# Reworking an antibody Fv against a nucleotidyltransferase-family protein, edit by edit

The target is a nucleotidyltransferase-family protein from Azospirillaceae, possibly one domain of a longer chain. The binder is an antibody Fv, a heavy-chain and a light-chain variable domain. Everything below, structures and outcomes alike, is computed by a structure prediction model, and no experiment has confirmed any of it.

Target sequence: MIDSRTLPLIQAIMATLRAHYGDALVAVYLFDSRARGDHREDSDVDLAVALRDPKQPLVYADMELVDLTYDLQVEAGLYVQPWALPLTAMEGQDDSRAKLAATVKAEGRLVGLPRTS

Starting design: VH: EVQLQESGPSLVKPSQTLSLTCSVTGDSGRPRYISWIRKFPGNKLEYMGYILYDGLTFYHPSLKSRISITRDTSKNQHYLQLSSVTTEDTATYYCANRSSSYWGEGTLVTVSA VL: DIVLTQSPATLSVTPGDSVSLSCRASQSVEKALHWYQQKSHESPRLLIKYTTRLSSGIPSRFSGSGSGTDFTLSINSVETEDFGMYFCQQSYDKNMTFGGGTKLEIK

Backbone model:
Amino acid sequence: MIDSRTLPLIQAIMATLRAHYGDALVAVYLFDSRARGDHREDSDVDLAVALRDPKQPLVYADMELVDLTYDLQVEAGLYVQPWALPLTAMEGQDDSRAKLAATVKAEGRLVGLPRTS
Amino acid sequence: EVQLQESGPSLVKPSQTLSLTCSVTGDSGRPRYISWIRKFPGNKLEYMGYILYDGLTFYHPSLKSRISITRDTSKNQHYLQLSSVTTEDTATYYCANRSSSYWGEGTLVTVSA
Amino acid sequence: DIVLTQSPATLSVTPGDSVSLSCRASQSVEKALHWYQQKSHESPRLLIKYTTRLSSGIPSRFSGSGSGTDFTLSINSVETEDFGMYFCQQSYDKNMTFGGGTKLEIK
Repeated sequence: MIDSRTLPLIQAIMATLRAHYGDALVAVYLFDSRARGDHREDSDVDLAVALRDPKQPLVYADMELVDLTYDLQVEAGLYVQPWALPLTAMEGQDDSRAKLAATVKAEGRLVGLPRTS
Repeated sequence: EVQLQESGPSLVKPSQTLSLTCSVTGDSGRPRYISWIRKFPGNKLEYMGYILYDGLTFYHPSLKSRISITRDTSKNQHYLQLSSVTTEDTATYYCANRSSSYWGEGTLVTVSA
Repeated sequence: DIVLTQSPATLSVTPGDSVSLSCRASQSVEKALHWYQQKSHESPRLLIKYTTRLSSGIPSRFSGSGSGTDFTLSINSVETEDFGMYFCQQSYDKNMTFGGGTKLEIK
């Protein structure tokens, strides 16, 4: 599923996000935003980044994700669209990103964390 | 390679509207947000505002009544408008990506009668 | 507004000296503190992002440290191309702000 051009970028993104968010980073999922019809088809990678207590409004959490990863994207020559996903939305307690949460549950592929012990 | 370039008039009269364009090349699908920053005489920098990937804007509170940041994604251009200018708006104006890794060259705008 | 106070305002050094520049925030910005260099007639250049992360292409003689309210940019063995203005900037708040700058000049 994940090709050889994209995997090194995802690994670098995961290292950066773990360093920045620590325990607040719950999971990272790969998904296909084209099926939702909610954006242009110009992104190469769509990531849902599950976070405890992300910045509000969530567009600012998205901005922080871009800030942390932009230079990696440029170096890789790939366009990544990261989306902050509150853990409460994944748990059904929060409607703010309910559509994204549903997409992740239906077709998201875990690409980072949670290696349970 | 990402390149940003500001363009617009170098002289504006008091009470007029300052209009600048930021043209982005080399990353036509990736500048999700563009910020406008200005540097006053005396080396003071001000973050004026930015436009986000979804079109939502943030403006510095001191400028909120006078500033507009817009874009045309088909041309990969972003626009700054600052209304009712005074001589205190004389500055070098920059556009930059939000992470501030890439900056335009800057354009000096003088507000003078 | 989160106020960033840089000190000293001017620092005069000889090439080869090692120096530290201070940025103090009026409230915690956690690690969302960035450093820029600006030479005469040039655009600002990002040196350090998120307190410690060296931007691409920046020499390793630059380093950053701190957290919360107290931050330091260090330059080991200043070179002649390092003279100019240095600014800190916070992105913790959506109302992003710059410090007043430190001028690094030749003694």

Residues are numbered sequentially along each chain, not by an antibody scheme.

In the predicted pose, the binder sits mainly on target helices carrying Tyr60, Met63, Asp67, Tyr70 and Asp71, with Leu78 and Tyr79 at one edge. The heavy chain does most of the work. Tyr33, Tyr50 and Leu52 cover Met63 and its neighbors, Arg98 forms a salt bridge with Asp67, and Arg30 lies against Leu78 and Tyr79. On the light chain, Lys49 pairs with Asp71, Tyr50 covers His20 and Leu68, and Lys94 rests on Tyr60. So the site mixes greasy and aromatic patches with exposed acids.

Each design below is compared with the baseline, meaning the best design so far.

## Heavy-chain Y33K/light-chain S55D

Heavy-chain Tyr33 packs against target Met63 and Val66 and hydrogen-bonds to Asp67. Light-chain Ser55 only grazes Asp71. The edits put a lysine at the first position and an acid at the second.

For Y33K/S55D, predicted binding to the target is much lower, and the baseline stays. The model no longer places this binder with confidence, so there are no new contacts to interpret. A plausible reason is that lysine lacks the aromatic ring that covered Met63 and Val66, though S55D, an acid near Asp71, may share the blame.

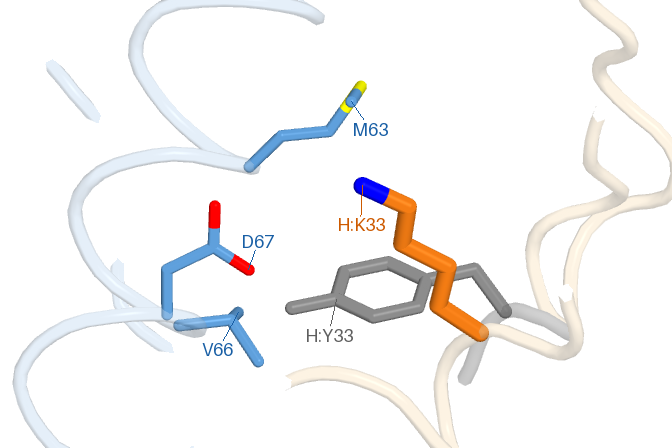
Heavy-chain Y33K laid onto the earlier pose, with the old side chain in gray, the new one in orange, and target Met63, Val66 and Asp67 in blue. Only one of the repeated predictions is pictured each time, with dashes for its possible hydrogen bonds; the text goes by what most predictions agree on, which may be fewer bonds.

## Heavy-chain R30S/Y50W

Arg30 lies against target Leu78 and Tyr79, and Tyr50 against Tyr60 and Met63. One edit shortens a side chain and the other enlarges one.

R30S/Y50W is likely a setback by the model's estimate, so the baseline stays. Ser30 now meets Tyr70 instead, while Trp50 keeps Met63 but loses Tyr60. Nearby, Arg32 gains a hydrogen bond to Tyr79, but Tyr33 loses its packing on Met63. Serine is probably too short to replace arginine's reach, although the tryptophan could also be at fault.

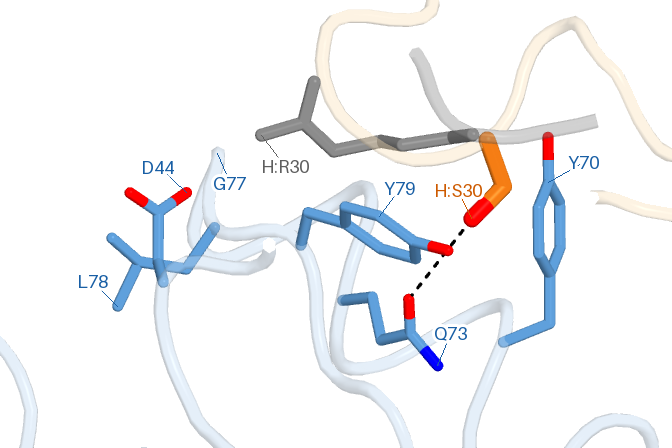
Heavy-chain R30S, shown with target Asp44, Tyr70, Gln73, Gly77, Leu78 and Tyr79.

## Heavy-chain F58E/light-chain Y92F

Both old residues sit at the margin: heavy-chain Phe58 brushes target Tyr60, and light-chain Tyr92 brushes Lys55. The edits swap a greasy ring for an acid and remove a hydroxyl.

It is the F58E/Y92F variant whose binding is assessed here, and that binding is predicted to be stronger than the baseline's. Both edits are carried forward. Glu58 now hydrogen-bonds to Tyr60, while Phe92 still only skims Lys55. Light-chain Lys49 also gains a hydrogen bond to the backbone of Asp67. The likely reason is that glutamate can make a polar contact with Tyr60 that phenylalanine cannot, but the two edits were not separated.

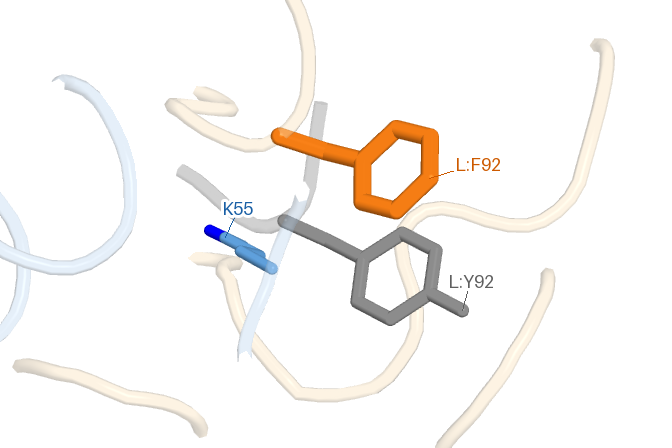
Light-chain Y92F, shown with target Lys55.

## Heavy-chain R30F/Y53E

Arg30 packs on target Tyr79. Tyr53 covers Val59 and Trp83 and hydrogen-bonds to Asp62. The edits trade a charge for a ring at one position and a ring for a charge at the other.

Predicted binding by the R30F/Y53E variant trails that of the baseline, which stays. Yet Phe30 spreads over Tyr70, Gln73, Val74, Gly77, Leu78 and Tyr79, and its backbone hydrogen-bonds to Tyr70. Glu53 turns to Arg40 and Tyr79, leaving Val59, Trp83 and Asp62. These contacts don't explain the drop, and they show that a busier interface need not score as a better one.

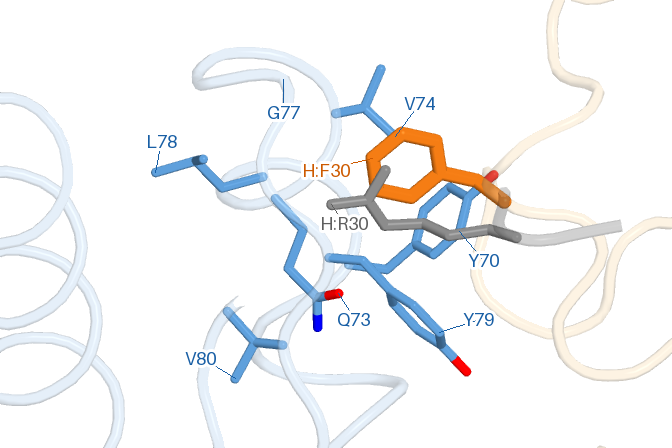
Heavy-chain R30F, shown with target Tyr70, Gln73, Val74, Gly77, Leu78, Tyr79 and Val80.

## Heavy-chain R30F/Y53N/light-chain K94M

The same two heavy-chain positions change again, Tyr53 this time to a small polar residue. Light-chain Lys94, which packs on target Tyr60, becomes methionine.

The effect of R30F/Y53N/K94M on target engagement is a predicted reduction relative to the baseline, which stays. Met94 still packs on Tyr60, but Phe30 now just skims Tyr70, and Asn53 hovers near Glu41, Tyr79 and Gln81. One likely factor is that Phe30 gives up arginine's charge and hydrogen-bonding ability and gets little packing in return.

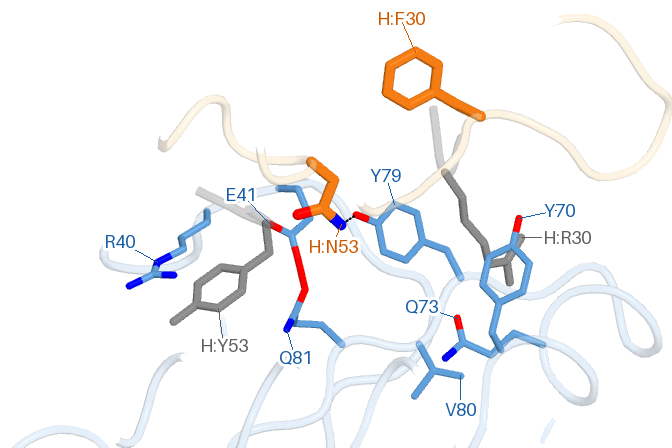
Heavy-chain R30F and Y53N, shown with target Arg40, Glu41, Tyr70, Gln73, Tyr79, Val80 and Gln81.

## Heavy-chain G29D/R32Q/light-chain S56R

Heavy-chain Arg32 packs on target Tyr79. Heavy-chain Gly29 and light-chain Ser56 have no steady contact with the target.

For G29D/R32Q/S56R, predicted binding is steady, and the baseline stays. Light-chain Arg56 forms a new salt bridge with target Glu75, while heavy-chain Asp29 and Gln32 make only glancing contact with Tyr79 and Tyr70. Perhaps the new charge pair is offset by the loss of Arg32's packing.

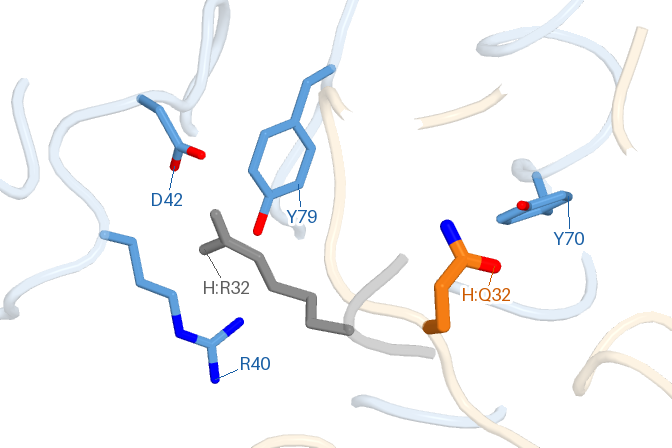
Heavy-chain R32Q, shown with target Arg40, Asp42, Tyr70 and Tyr79.

## Heavy-chain R32W/Y33T/Y102F

Arg32 packs on target Tyr79 and Tyr33 on Met63, while Tyr102 has no steady contact. The edits add a large ring, remove one, and strip a hydroxyl.

R32W/Y33T/Y102F is likely a setback, again as predicted, and the baseline stays. Trp32 moves onto Tyr70, Thr33 still touches Met63, and Phe102 remains idle. Threonine probably offers Met63 less surface than tyrosine did, which fits the earlier result with lysine there.

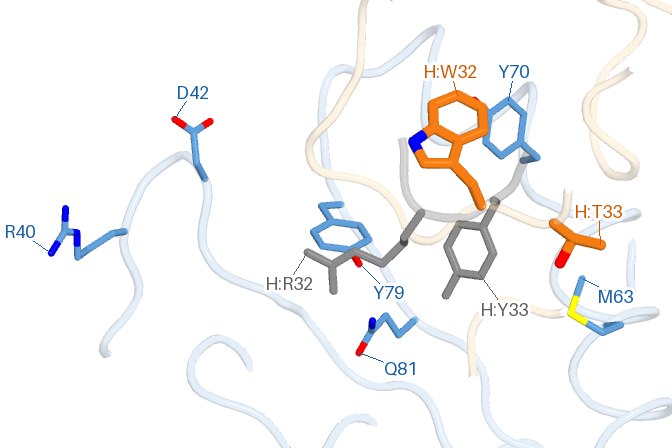
Heavy-chain R32W and Y33T, shown with target Arg40, Asp42, Met63, Tyr70, Tyr79 and Gln81.

## Heavy-chain G29R/Y53T/light-chain R53V

Heavy-chain Gly29 has no steady contact. Heavy-chain Tyr53 covers target Val59 and Trp83 and hydrogen-bonds to Asp62. Light-chain Arg53 skims Thr16 and Ala19.

It is the G29R/Y53T/R53V variant whose binding is assessed here, and that binding is predicted to be stronger than the baseline's. All three edits are carried forward. Arg29 packs on Asp42, and its backbone hydrogen-bonds to Tyr79. Thr53 touches nothing steadily, and light-chain Val53 only skims Leu68. The likely gain is a positive charge placed beside an acid, and Tyr53's contacts prove dispensable in this combination.

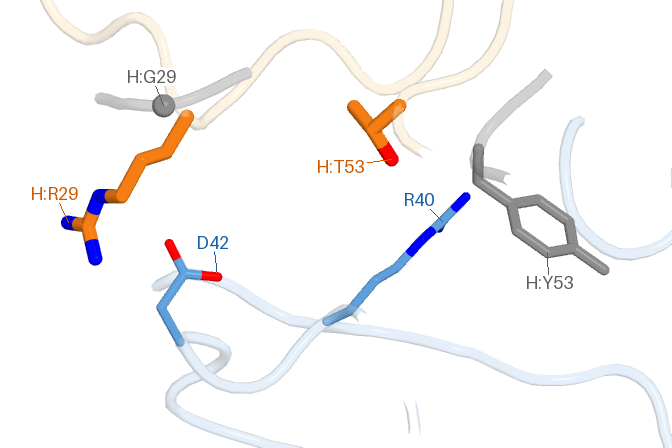
Heavy-chain G29R and Y53T, with the old binder laid onto the new pose, shown with target Arg40 and Asp42.

## Heavy-chain R32N/R98E/S99D

In the new baseline, Arg32 hydrogen-bonds to target Gln73, Tyr79 and Gln81 but sits near the like-charged Arg40. Arg98 forms a salt bridge with Asp67, and Ser99 hydrogen-bonds to Asp67 and packs on Tyr70. Two of these edits introduce acids.

Predicted binding by the R32N/R98E/S99D variant trails that of the baseline, which stays. The pose itself changes: Asn32 has no steady contact, Glu98 meets Val59, Met63 and Tyr60, and Asp99 sits near Asp67. Repulsion between acids is a reasonable suspect.

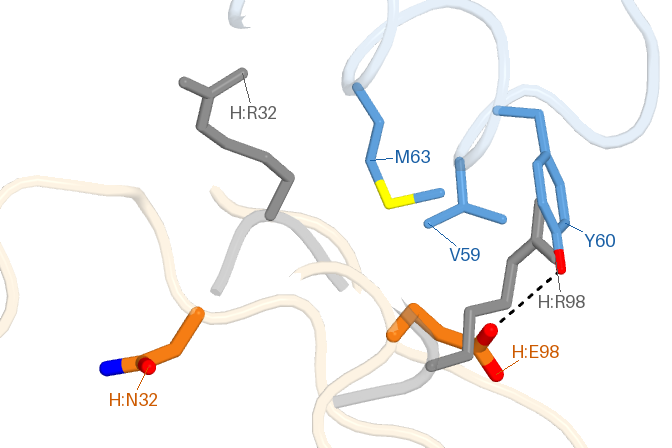
Heavy-chain R32N and R98E, with the old binder laid onto the new pose, shown with target Val59, Tyr60 and Met63.

## Heavy-chain L52G/S99D

Leu52 skims target Val59 in this baseline, and Ser99 again hydrogen-bonds to Asp67 and packs on Tyr70. The edits remove one side chain and make the other acidic.

The effect of L52G/S99D on target engagement is a large predicted reduction relative to the baseline, which stays. Gly52 touches nothing steadily. Asp99 still packs on Asp67 and Tyr70, but without the hydrogen bond. An acid pressed against an acid is the likeliest problem, though L52G may contribute.

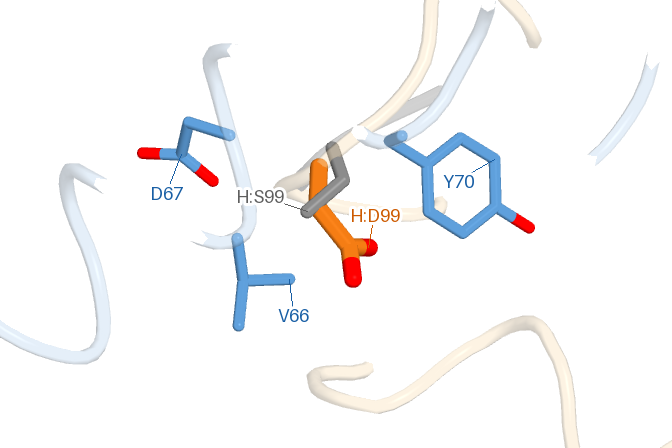
Heavy-chain S99D, shown with target Val66, Asp67 and Tyr70.

## Heavy-chain Y50F/light-chain Y50N

Each chain has a Tyr50. The heavy-chain one packs on target Tyr60 and Met63. The light-chain one covers His20, Glu64, Asp67 and Leu68 and hydrogen-bonds to Asp67.

For Y50F/Y50N, predicted binding is much lower, and the baseline stays. The model finds no pose it trusts, so the new contacts can't be read. Asparagine has no ring to cover the light-chain tyrosine's patch, which may be the larger loss, but the edits were not tested apart.

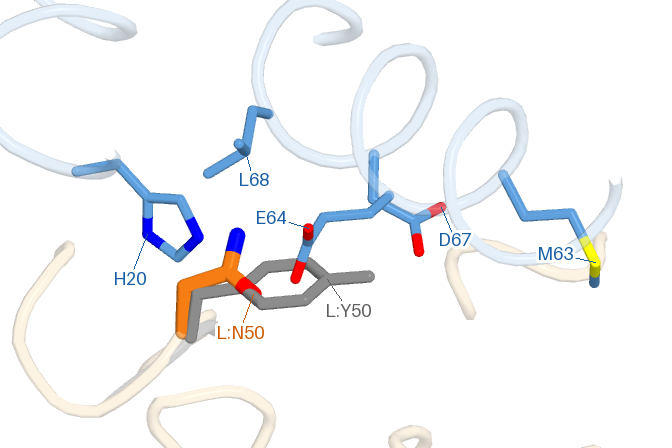
Light-chain Y50N laid onto the earlier pose, shown with target His20, Met63, Glu64, Asp67 and Leu68.

## Heavy-chain R32Y/R98G/S99I

This design replaces Arg32 and its hydrogen-bond network, Arg98 and its salt bridge with target Asp67, and Ser99, which contacts Asp67 and Tyr70.

R32Y/R98G/S99I is likely a wash in the model's view, and the baseline stays. Tyr32 packs on Asp62, Met63 and Val66, Gly98 skims Asp67, and Ile99 packs on Asp67 with a backbone hydrogen bond. Light-chain Lys49 loses its salt bridge with Asp71. The new aromatic packing may make up for the lost charge pairs.

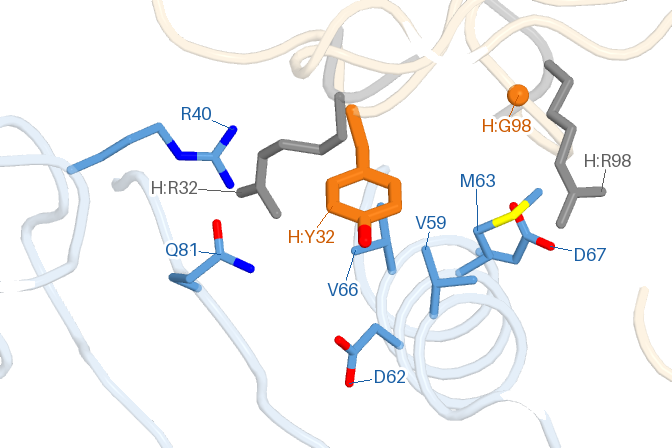
Heavy-chain R32Y and R98G, shown with target Arg40, Val59, Asp62, Met63, Val66, Asp67 and Gln81.

## Heavy-chain R29I/R98L

Arg29 packs on target Asp42, and Arg98 pairs with Asp67. Both become greasy.

It is the R29I/R98L variant whose binding is assessed here, and that binding is predicted to be far weaker than the baseline's, which stays. Ile29 packs on Tyr70, Gln73, Val74 and Tyr79, but Leu98 only skims Asp67, and neighboring Arg30 loses its contacts with Tyr70, Val74 and the Leu78 backbone. Losing two positive charges near acids probably hurts. The Arg98 salt bridge alone is a doubtful explanation, since the design with Gly98 held even.

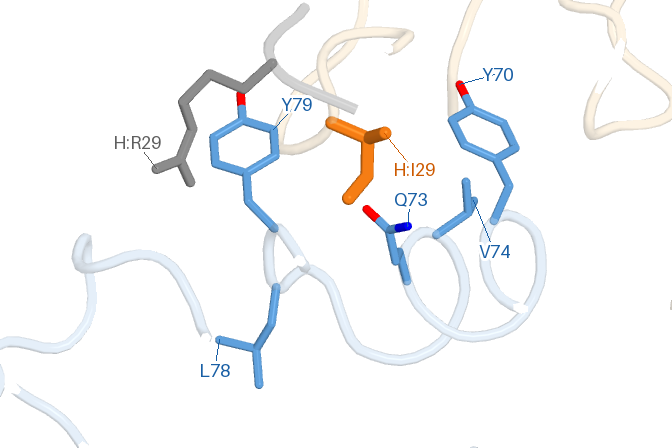
Heavy-chain R29I, with the old binder laid onto the new pose, shown with target Tyr70, Gln73, Val74, Leu78 and Tyr79.

## Heavy-chain R32H/light-chain E30Y

Heavy-chain Arg32 still has its hydrogen bonds to target Gln73, Tyr79 and Gln81, and its awkward neighbor Arg40. Light-chain Glu30 skims Lys55.

Binding by the R32H/E30Y variant is predicted to surpass that of the baseline, and both edits are carried forward. His32 only brushes Tyr70, so many contacts disappear. Light-chain Tyr30 now packs on Lys55, and heavy-chain Pro31 packs on Tyr79. Tyrosine's broader surface against Lys55 may account for part of the gain.

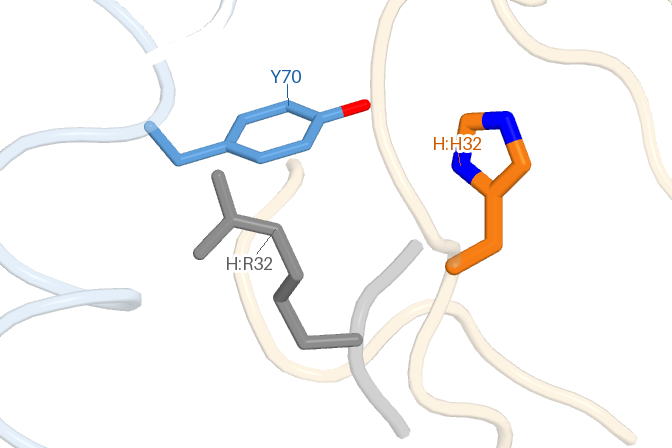
Heavy-chain R32H, with the old binder laid onto the new pose, shown with target Tyr70.

## Heavy-chain S99I/light-chain V53I

Heavy-chain Ser99 hydrogen-bonds to target Asp67 and packs on Tyr70. Light-chain Val53 skims Leu68. Both become isoleucine.

The effect of S99I/V53I on target engagement is predicted to be comparable to the baseline, which stays. Ile99 keeps its packing on Asp67 but loses the hydrogen bond and Tyr70, and Ile53 still makes only light contact. Light-chain Lys49 loses its salt bridge with Asp71, while heavy-chain Ser101 gains hydrogen bonds to that same acid, a trade that may explain the balance.

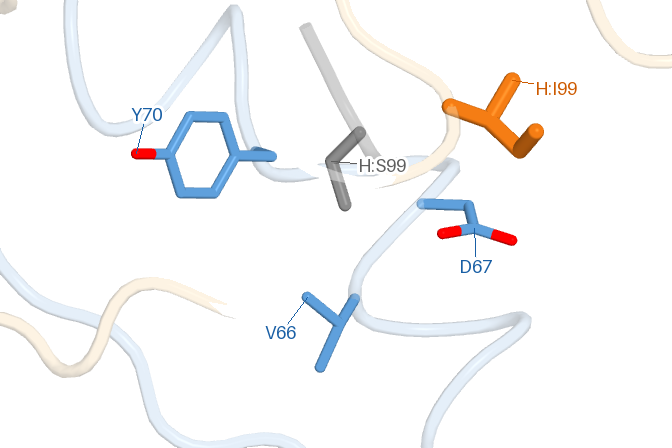
Heavy-chain S99I, shown with target Val66, Asp67 and Tyr70.

## Heavy-chain T53N/S99T

Thr53 now packs on target Asp62 and Met63, and Ser99 keeps its contacts with Asp67 and Tyr70. Both edits are small and polar.

For T53N/S99T, predicted binding is lower, and the baseline stays. Asn53 only skims Arg40 and Met63. Thr99 packs on Asp67 without the hydrogen bond or Tyr70. The more polar asparagine probably suits Met63 less well, but S99T could be equally responsible.

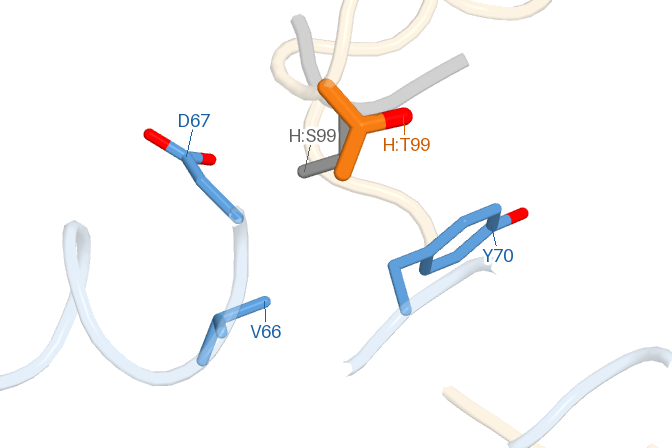
Heavy-chain S99T, shown with target Val66, Asp67 and Tyr70.

## Heavy-chain L52Y/S99I

Leu52 packs on target Val59 and Tyr60. It becomes a larger aromatic, alongside the isoleucine already seen at position 99.

L52Y/S99I is likely a setback, as modelled, and the baseline stays. The pose shifts: Tyr52 packs on Val59 and Met63, His32 gains Val66 and Tyr79, and Arg30 loses Tyr70 and Gln73. Because S99I held even in two other combinations, suspicion leans toward L52Y, perhaps because tyrosine is too bulky here.

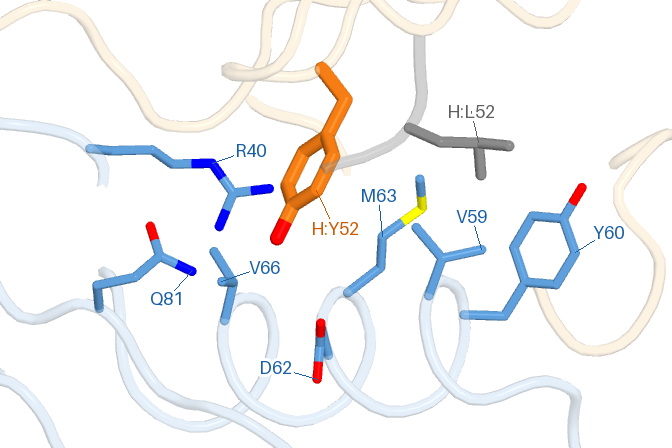
Heavy-chain L52Y, shown with target Arg40, Val59, Tyr60, Asp62, Met63, Val66 and Gln81.

## Heavy-chain S99G/light-chain S55N

Heavy-chain Ser99 loses its side chain altogether. Light-chain Ser55, which skims target Asp71, becomes a larger polar residue.

It is the S99G/S55N variant whose binding is assessed here, and that binding is predicted to be weaker than the baseline's, which stays. Gly99 barely meets Asp67, and Asn55 behaves much as serine did. Heavy-chain Arg29 loses a salt bridge with Asp44, and Leu52 loses Val59 and Tyr60. Glycine has no side chain to hydrogen-bond to Asp67, which is the simplest explanation.

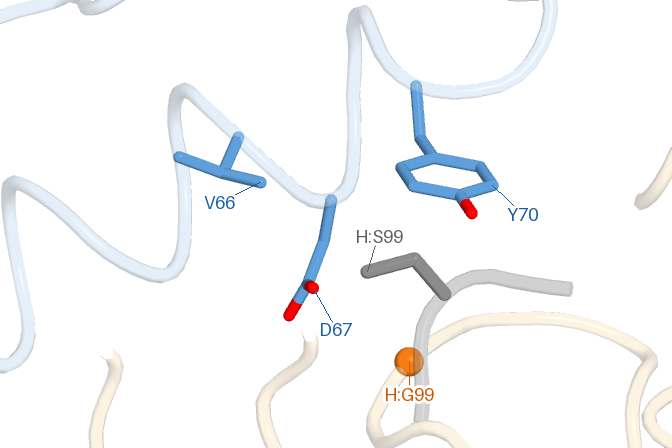
Heavy-chain S99G, shown with target Val66, Asp67 and Tyr70.

## Where the design ends up

The best design is the one that came out of R32H/E30Y. Relative to the start it carries heavy-chain G29R/R32H/Y53T/F58E and light-chain E30Y/R53V/Y92F, and its predicted binding is far stronger than the starting design's.

Final design: VH: EVQLQESGPSLVKPSQTLSLTCSVTGDSRRPHYISWIRKFPGNKLEYMGYILTDGLTEYHPSLKSRISITRDTSKNQHYLQLSSVTTEDTATYYCANRSSSYWGEGTLVTVSA VL: DIVLTQSPATLSVTPGDSVSLSCRASQSVYKALHWYQQKSHESPRLLIKYTTVLSSGIPSRFSGSGSGTDFTLSINSVETEDFGMYFCQQSFDKNMTFGGGTKLEIK

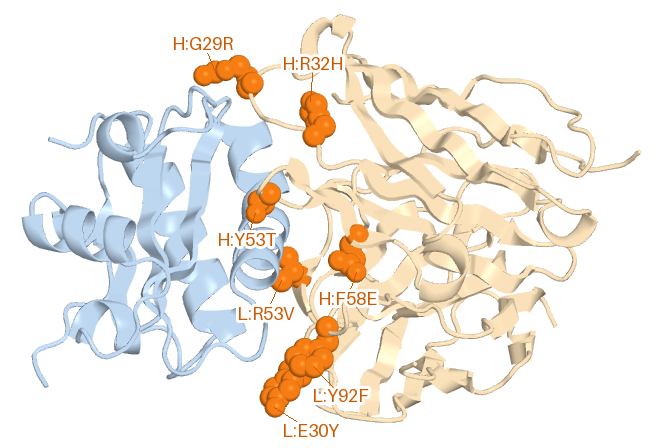
The whole final complex, with the target in pale blue, the binder in pale orange, and the side chains that differ from the start as orange spheres.

## What this target wants from a binder

The predictions favor positive charge at the tip of the first heavy-chain loop. Arg29 pairs with target Asp44, and Arg30 reaches Tyr70, Gln73 and Tyr79. Serine or phenylalanine at 30 appeared only in weaker designs. Position 32 is different: histidine came with a gain, glutamine and tyrosine held even, and asparagine and tryptophan appeared in losing combinations.

Around Met63, Val59 and Tyr60, they favor heavy-chain Tyr33, Tyr50 and Leu52, since every replacement tried at these positions came with a loss. Thr53 is enough beside them, and Glu58 adds a hydrogen bond to Tyr60.

At Asp67, Ser99 fits best so far. Isoleucine can be tolerated, while threonine and glycine came with losses and aspartate is best avoided. Arg98 supplies a sensible salt bridge there, but the even result with Gly98 leaves its importance open.

On the light chain, the predictions favor Tyr50 over His20 and Leu68, Lys49 opposite Asp71, and Tyr30 on Lys55. Ser55 is best left alone, as both replacements came in weaker designs.

Most edits were tested in company, so these are leanings rather than rules. The broad pattern is to meet the acids with positive charge or a hydrogen bond, cover the greasy patch with well-fitted side chains, and not judge a design by how much it touches.